Designing a minibinder for SepF

Our starting design is a 94-residue minibinder that lays a helix and the edge of a sheet against a largely helical face of the cell division protein SepF from Acholeplasmataceae. The structures and binding changes we discuss are computed predictions, not observations.

The target: MARKGFKFTEYKDLTGKQKKKSRSLLTSYDRMKYYTVSYGTEAEIFDIANFVLSGRPVLANFNDIPSKEANQMLSFLAGVVYATEGEICQISDTLFLFARKEEYEDGSLYQYIQDTK

The starting binder: DYELLSEYEESESYSSEDFTIYAYLKVRVLRKKGDKSGRVLIKAEVKLIKEDKDGDTFERSFTIRRTVSKDKADEAVDRLKAFLKGMIEFLKNR

Computed backbone of the complex, before any changes:
Amino acid sequence: MARKGFKFTEYKDLTGKQKKKSRSLLTSYDRMKYYTVSYGTEAEIFDIANFVLSGRPVLANFNDIPSKEANQMLSFLAGVVYATEGEICQISDTLFLFARKEEYEDGSLYQYIQDTK
Amino acid sequence: DYELLSEYEESESYSSEDFTIYAYLKVRVLRKKGDKSGRVLIKAEVKLIKEDKDGDTFERSFTIRRTVSKDKADEAVDRLKAFLKGMIEFLKNR
């Protein structure tokens, strides 16, 4: 199966109780939000922060704004990621992945990051 | 179904001739009754208000829910306090 990076426990090994606690079969990669930053506004920054804080990884593209504004936004979003023990990963020159610690637990984001190298 | 283990409130403000920023953080550390796992729920509520000199306001709120081990709860709260200060610093320059 695609995305078989979940290699520590096969689905057939789960009990009925564990299957109930697995409320979504979607990986963190499957729930990832692609966000194009158009203006570098406070509203856009807080939109990204809300996605991350609510548990959606964000793949943010800063290609459409000057690097100075992009760096200011990156600095703020580093604080969001810090507050949730997450990580920022630069995927390309203007494309950055933001997610809190919990979203890395299924391995799908690490697999995506490896696949882009 | 939860018991409250601790609660923290913190507010910060910044004022200049152009605007005032108010920031509020409330963090509750909760444990599900009967749970022996040694884990706690961190529930944080953050509110930001920026008011300019004309009386126009900007408001954002966040709710953050994280489950962490009890041994790491204090660090998790400290990171949220640092985030509150970072938000004020960011809004000061916007």

The binder's strands bring Leu48, Phe58, Arg60, Phe62 and Ile64 to the target helix carrying Phe46 and Leu53. The binder's helix sets Phe83, Met87 and Phe90 against target Phe76. At one end, binder Arg66 and Arg79 meet target Glu85; at the other, binder Arg94 reaches target Gly40. Each candidate mutates the parent, the best binder so far.

1. We begin with S61T and K72R. Ser61 grazes target Asn50, and Lys72 sits near the like charge of target Lys101. With these mutations, the binder is predicted to bind more readily. Thr61 still only grazes, while Arg72, though still near Lys101, forms a salt bridge with target Glu85. Arginine's longer reach plausibly explains the gain, although the mutations come together. This becomes the parent.

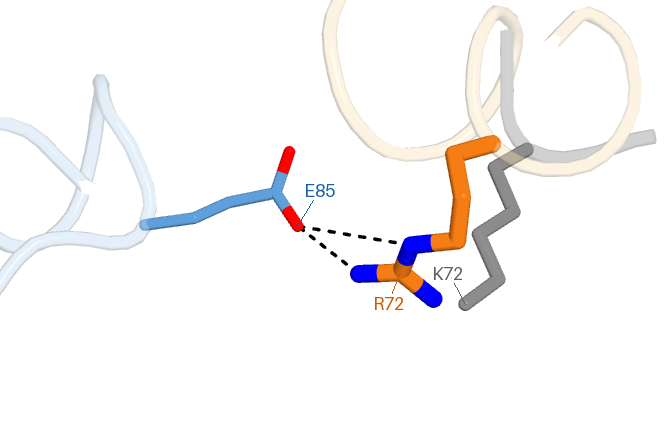
K72R beside target Glu85, with the old side chain gray, the new one orange and the target's residues blue. Here and below, any dashes link polar atoms that lie close in one sampled model; the text counts only contacts that most of the models share.

2. Next come L80D and R94I. Leu80 brushes target Ala83; Arg94 hydrogen-bonds to the backbone of target Gly40 and pairs with Glu42. Honestly, this mutant looks like a large step backward in the predictions, with no dependable binding pose. Isoleucine cannot make arginine's polar bonds, and aspartate puts charge in a hydrophobic position, so either could be responsible.

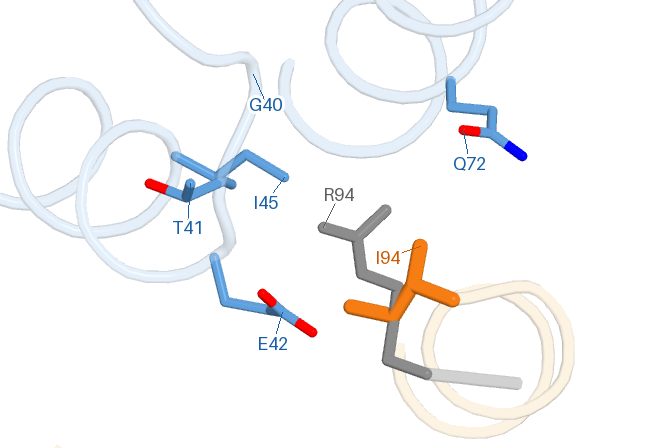
R94I with target Gly40, Glu42 and Gln72.

3. Now take F58I, T61Y and A82G. Phe58 rests against target Phe46, while Thr61 and Ala82 just reach target Asn50 and Tyr82, respectively. In this variant, predicted recognition is poorer than in the parent. None of the new residues keeps a steady contact. Losing the aromatic pairing probably hurts, though glycine may also loosen the binder's helix.

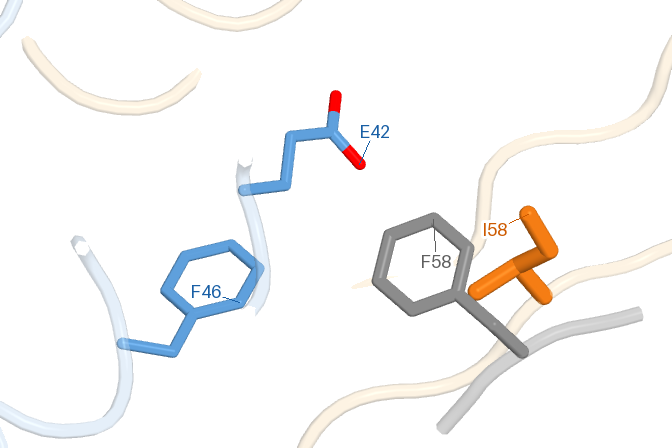
F58I near target Glu42 and Phe46.

4. F90N changes a ring that nestles against target Ile45 and Phe76. So mutated, the binder is expected to bind much less strongly. It has no convincing placement, presumably because a small polar amide cannot cover this hydrophobic patch.

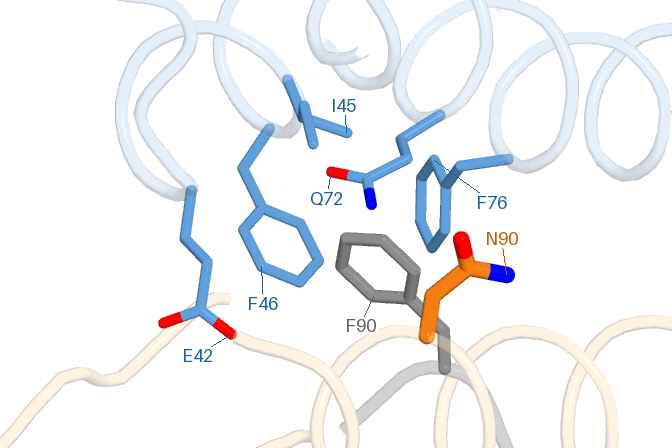
F90N among target Ile45, Phe46 and Phe76.

5. R72K and F90Y alter the salt bridge to target Glu85 and that same ring beside target Ile45 and Phe76. The binder is now predicted to bind less readily. Lys72 loses the bridge, which supports our reading of the first candidate. Tyr90 keeps both contacts and adds target Glu42, but its hydroxyl may carry a cost too.

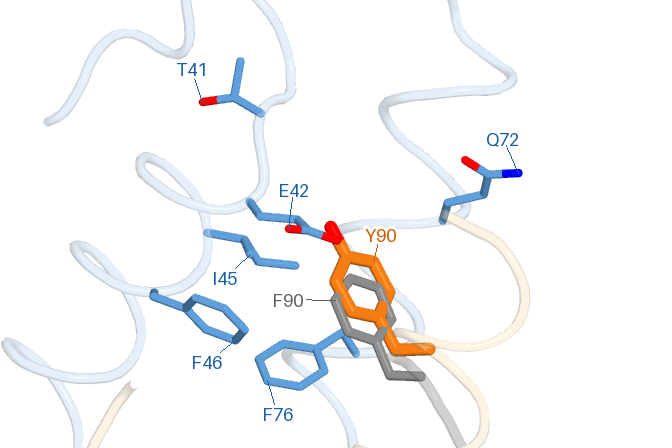
F90Y with target Glu42, Ile45 and Phe76.

6. Consider F62Y and R79M. Phe62 lies across target Phe46, Asn50 and Leu53. Arg79 leans on target Tyr82, Ala83 and Glu85 and hydrogen-bonds to the Tyr82 backbone. The computed verdict is a big step backward, and the pose becomes uncertain. Methionine cannot supply that hydrogen bond, and tyrosine may push a hydroxyl into a snug site.

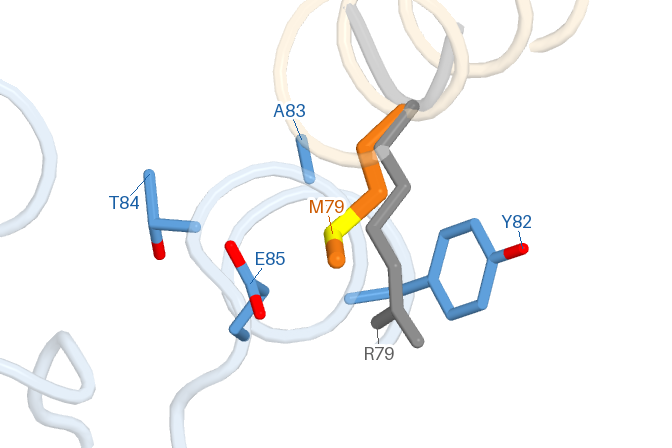
R79M, overlaid on the parent's pose, near target Tyr82, Ala83 and Glu85.

7. R60E, F62R and R79G revisit those two positions and add Arg60, which lies against target Phe46. Predicted recognition is far poorer than in the parent, and no reliable complex emerges. Plausible causes abound: an acid near target Asp47, a charge facing target Leu53, and the loss of the entire side chain at binder position 79.

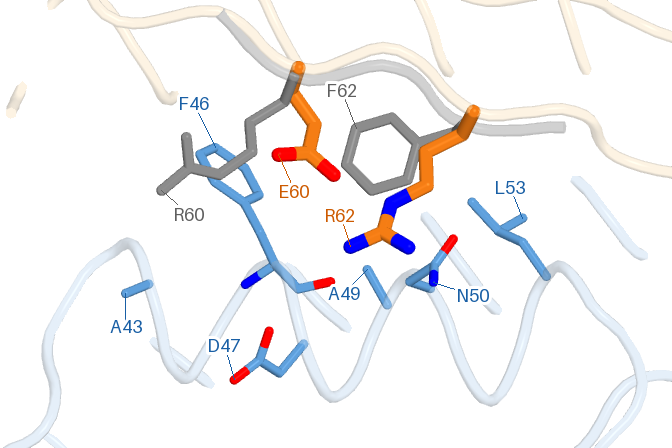
F62R and R60E, overlaid on the parent's pose, along target Phe46, Asp47, Asn50 and Leu53.

8. With R79N and F90Y, we change the hydrogen-bond donor to target Tyr82 and the ring against target Phe76. We expect much weaker binding, and the placement is unresolved. Tyr90 was less damaging alongside R72K, so suspicion falls on Asn79, probably too short to stand in for arginine.

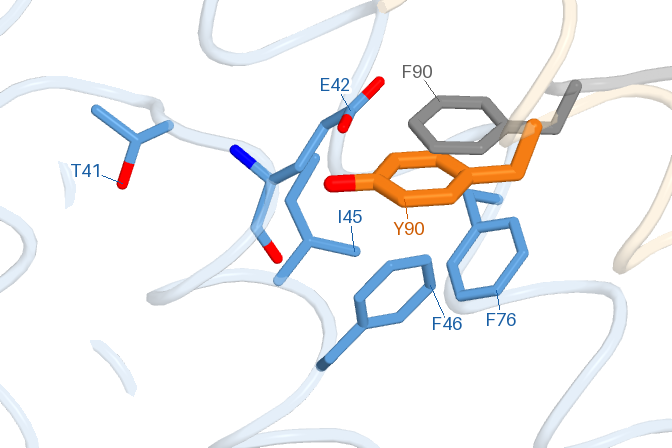
F90Y, overlaid on the parent's pose, near target Ile45, Phe46 and Phe76.

9. F90V tests the contact with target Ile45 and Phe76 on its own. The binder is predicted to bind far less readily. Val90 touches target Ser75 and Phe76 but loses Ile45, which binder Arg94 now meets. Hydrophobicity alone seems insufficient; the site apparently needs the ring's size and shape.

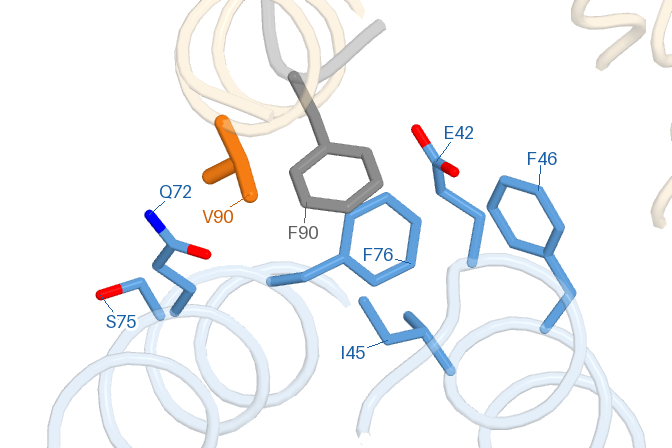
F90V with target Ile45, Ser75 and Phe76.

10. Here we have R60L, R66I and M87A. Arg60 touches target Phe46, and Met87 target Phe76. Arg66 bridges to target Glu85 and Glu102 and hydrogen-bonds to the Thr84 backbone. This mutant looks like a major setback in the modelling, with no trustworthy pose. Removing Arg66's polar network is a likely cause, but shrinking Met87 could also leave a gap.

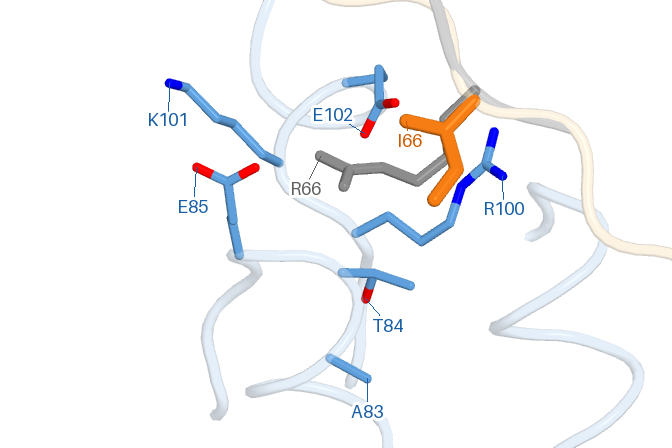
R66I, overlaid on the parent's pose, near target Thr84, Glu85 and Glu102.

11. F83L replaces a central ring touching target Leu53, Phe76, Gly79, Val80 and Ala83. Predicted recognition is improved over the parent. Leu83 keeps only Leu53, Val80 and Ala83, but elsewhere binder Phe58 reaches target Glu42, Arg60 pairs with target Asp47, and Phe62 regains target Ala49. The smaller side chain may let the sheet settle closer. This is our new parent.

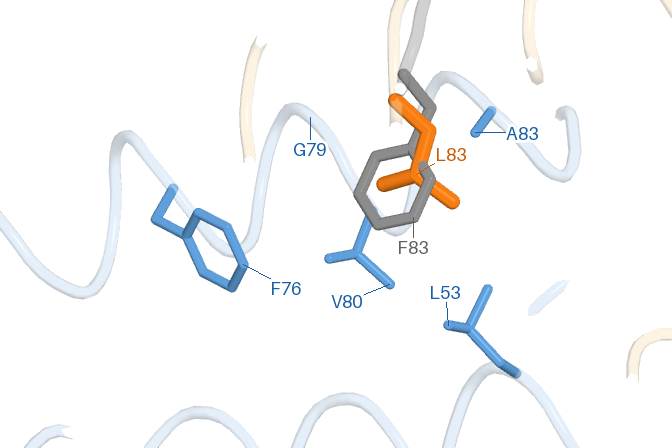
F83L among target Leu53, Phe76, Gly79, Val80 and Ala83.

12. Turn to V68E and R94L. Val68 skims target Glu85, while Arg94, in this parent, bonds to the target's Gly40 backbone and Glu69. The variant is expected to bind much less strongly. Glu68 gains a salt bridge to target Lys101 but sits near the like charge of Glu85, and Leu94 merely touches target Glu42. Repulsion and lost polar bonds could both contribute.

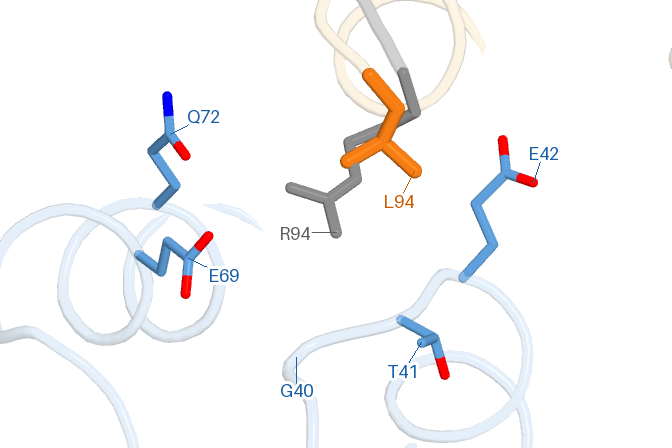
R94L near target Gly40, Glu42 and Glu69.

13. D52M changes a strand residue with no lasting target contact. The binder is predicted to bind about as before. Methionine finds no partner either, and we keep the parent.

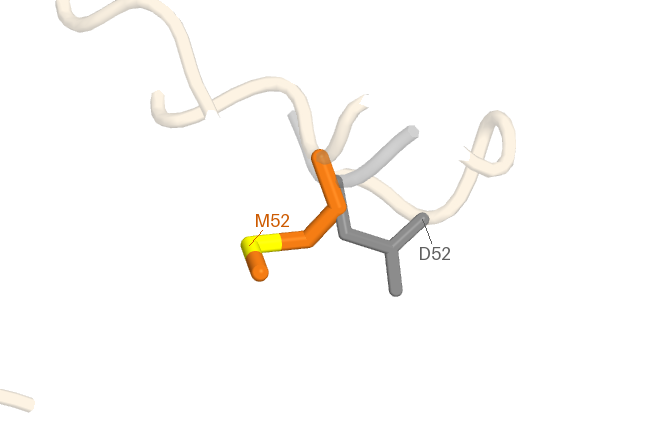
D52M, with no target residue close enough to draw.

14. Now come V46F, F62L and A76Q. Val46 and Ala76 make no steady contact; Phe62 spans target Phe46, Ala49, Asn50 and Leu53. Honestly, the prediction looks like a wash. Leu62 keeps those partners, the binder's new Phe46 touches target Leu53, and Gln76 hydrogen-bonds to the target's Ala83 backbone. Binder Arg79, however, loses touch with target Glu85. Gains and losses may cancel, and the parent stays.

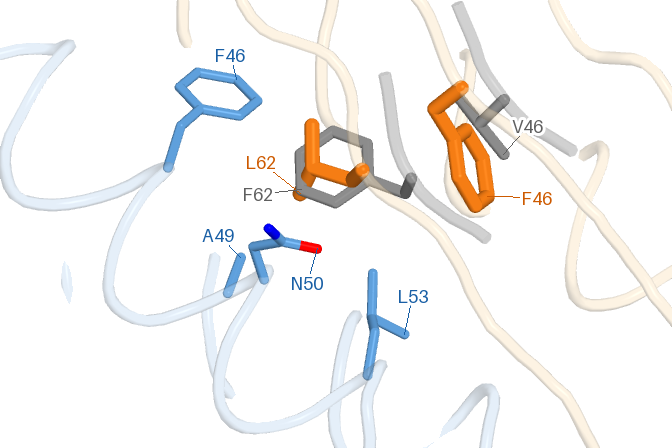
F62L and V46F facing target Phe46, Ala49, Asn50 and Leu53.

15. I64L alters a strand residue resting against target Leu53. Predicted recognition is poorer than in the parent. Leu64 keeps that contact, though binder Met87 loses target Phe46. The contacts explain little; perhaps beta-branched isoleucine better supports the strand.

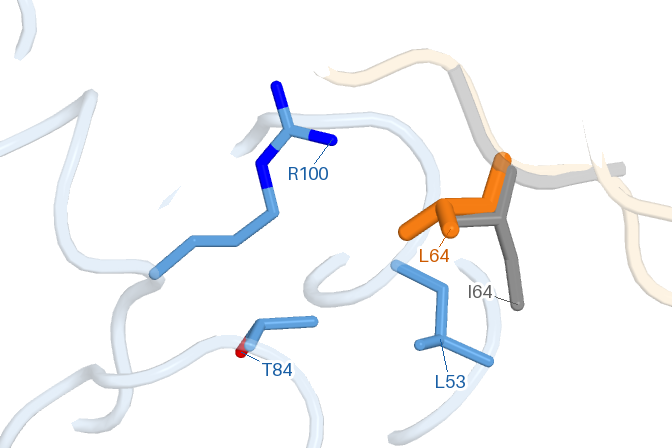
I64L near target Leu53, Thr84 and Arg100, with the parent overlaid on the new pose.

16. Take L48V, S69P and A82V. Leu48 touches target Phe46, while Ser69 and Ala82 have no steady partners in this parent. With these mutations, the binder is expected to bind more strongly. Val48 keeps its contact, Pro69 makes none, and Val82 meets target Gly79 and Tyr82. Binder Phe90 trades target Phe46 for Met73, and the salt bridges from binder Lys50 and Arg60 disappear. Valine's added packing at position 82 may drive the gain, though no mutation is isolated. We carry all three forward.

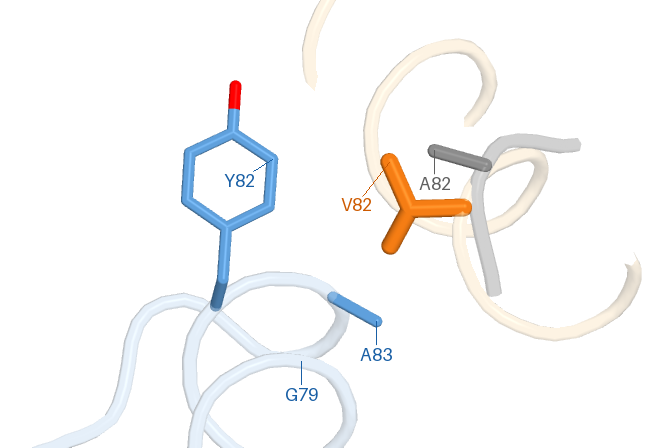
A82V beside target Gly79, Tyr82 and Ala83.

That last candidate is the best overall, combining L48V, S61T, S69P, K72R, A82V and F83L. It has a confidently modelled interface and is predicted to bind far better than the start.

The final binder: DYELLSEYEESESYSSEDFTIYAYLKVRVLRKKGDKSGRVLIKAEVKVIKEDKDGDTFERTFTIRRTVPKDRADEAVDRLKVLLKGMIEFLKNR

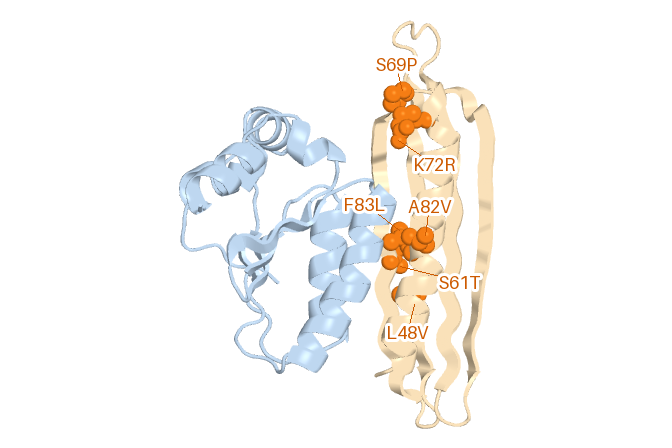
The final complex, with the target pale blue, the binder pale orange and side chains that differ from the start as orange spheres.

So what does SepF want? The predictions favor a closely fitted hydrophobic center over target Ile45, Phe46, Leu53 and Phe76. On the binder, that means phenylalanine at 90, isoleucine at 64, and leucine rather than phenylalanine at 83. Grouped mutations also support Phe58, Met87, Val82, and phenylalanine or leucine at 62.

Around that center, the predictions favor binder arginines: 66 and 72 for the target's acidic patch at Glu85, and 79 and 94 for its backbone at Tyr82 and Gly40, although none was changed alone. They argue against stripping these arginines, putting small or polar residues at binder position 90, or placing charge in the hydrophobic center. Extra contacts alone promise little; fit appears to matter more.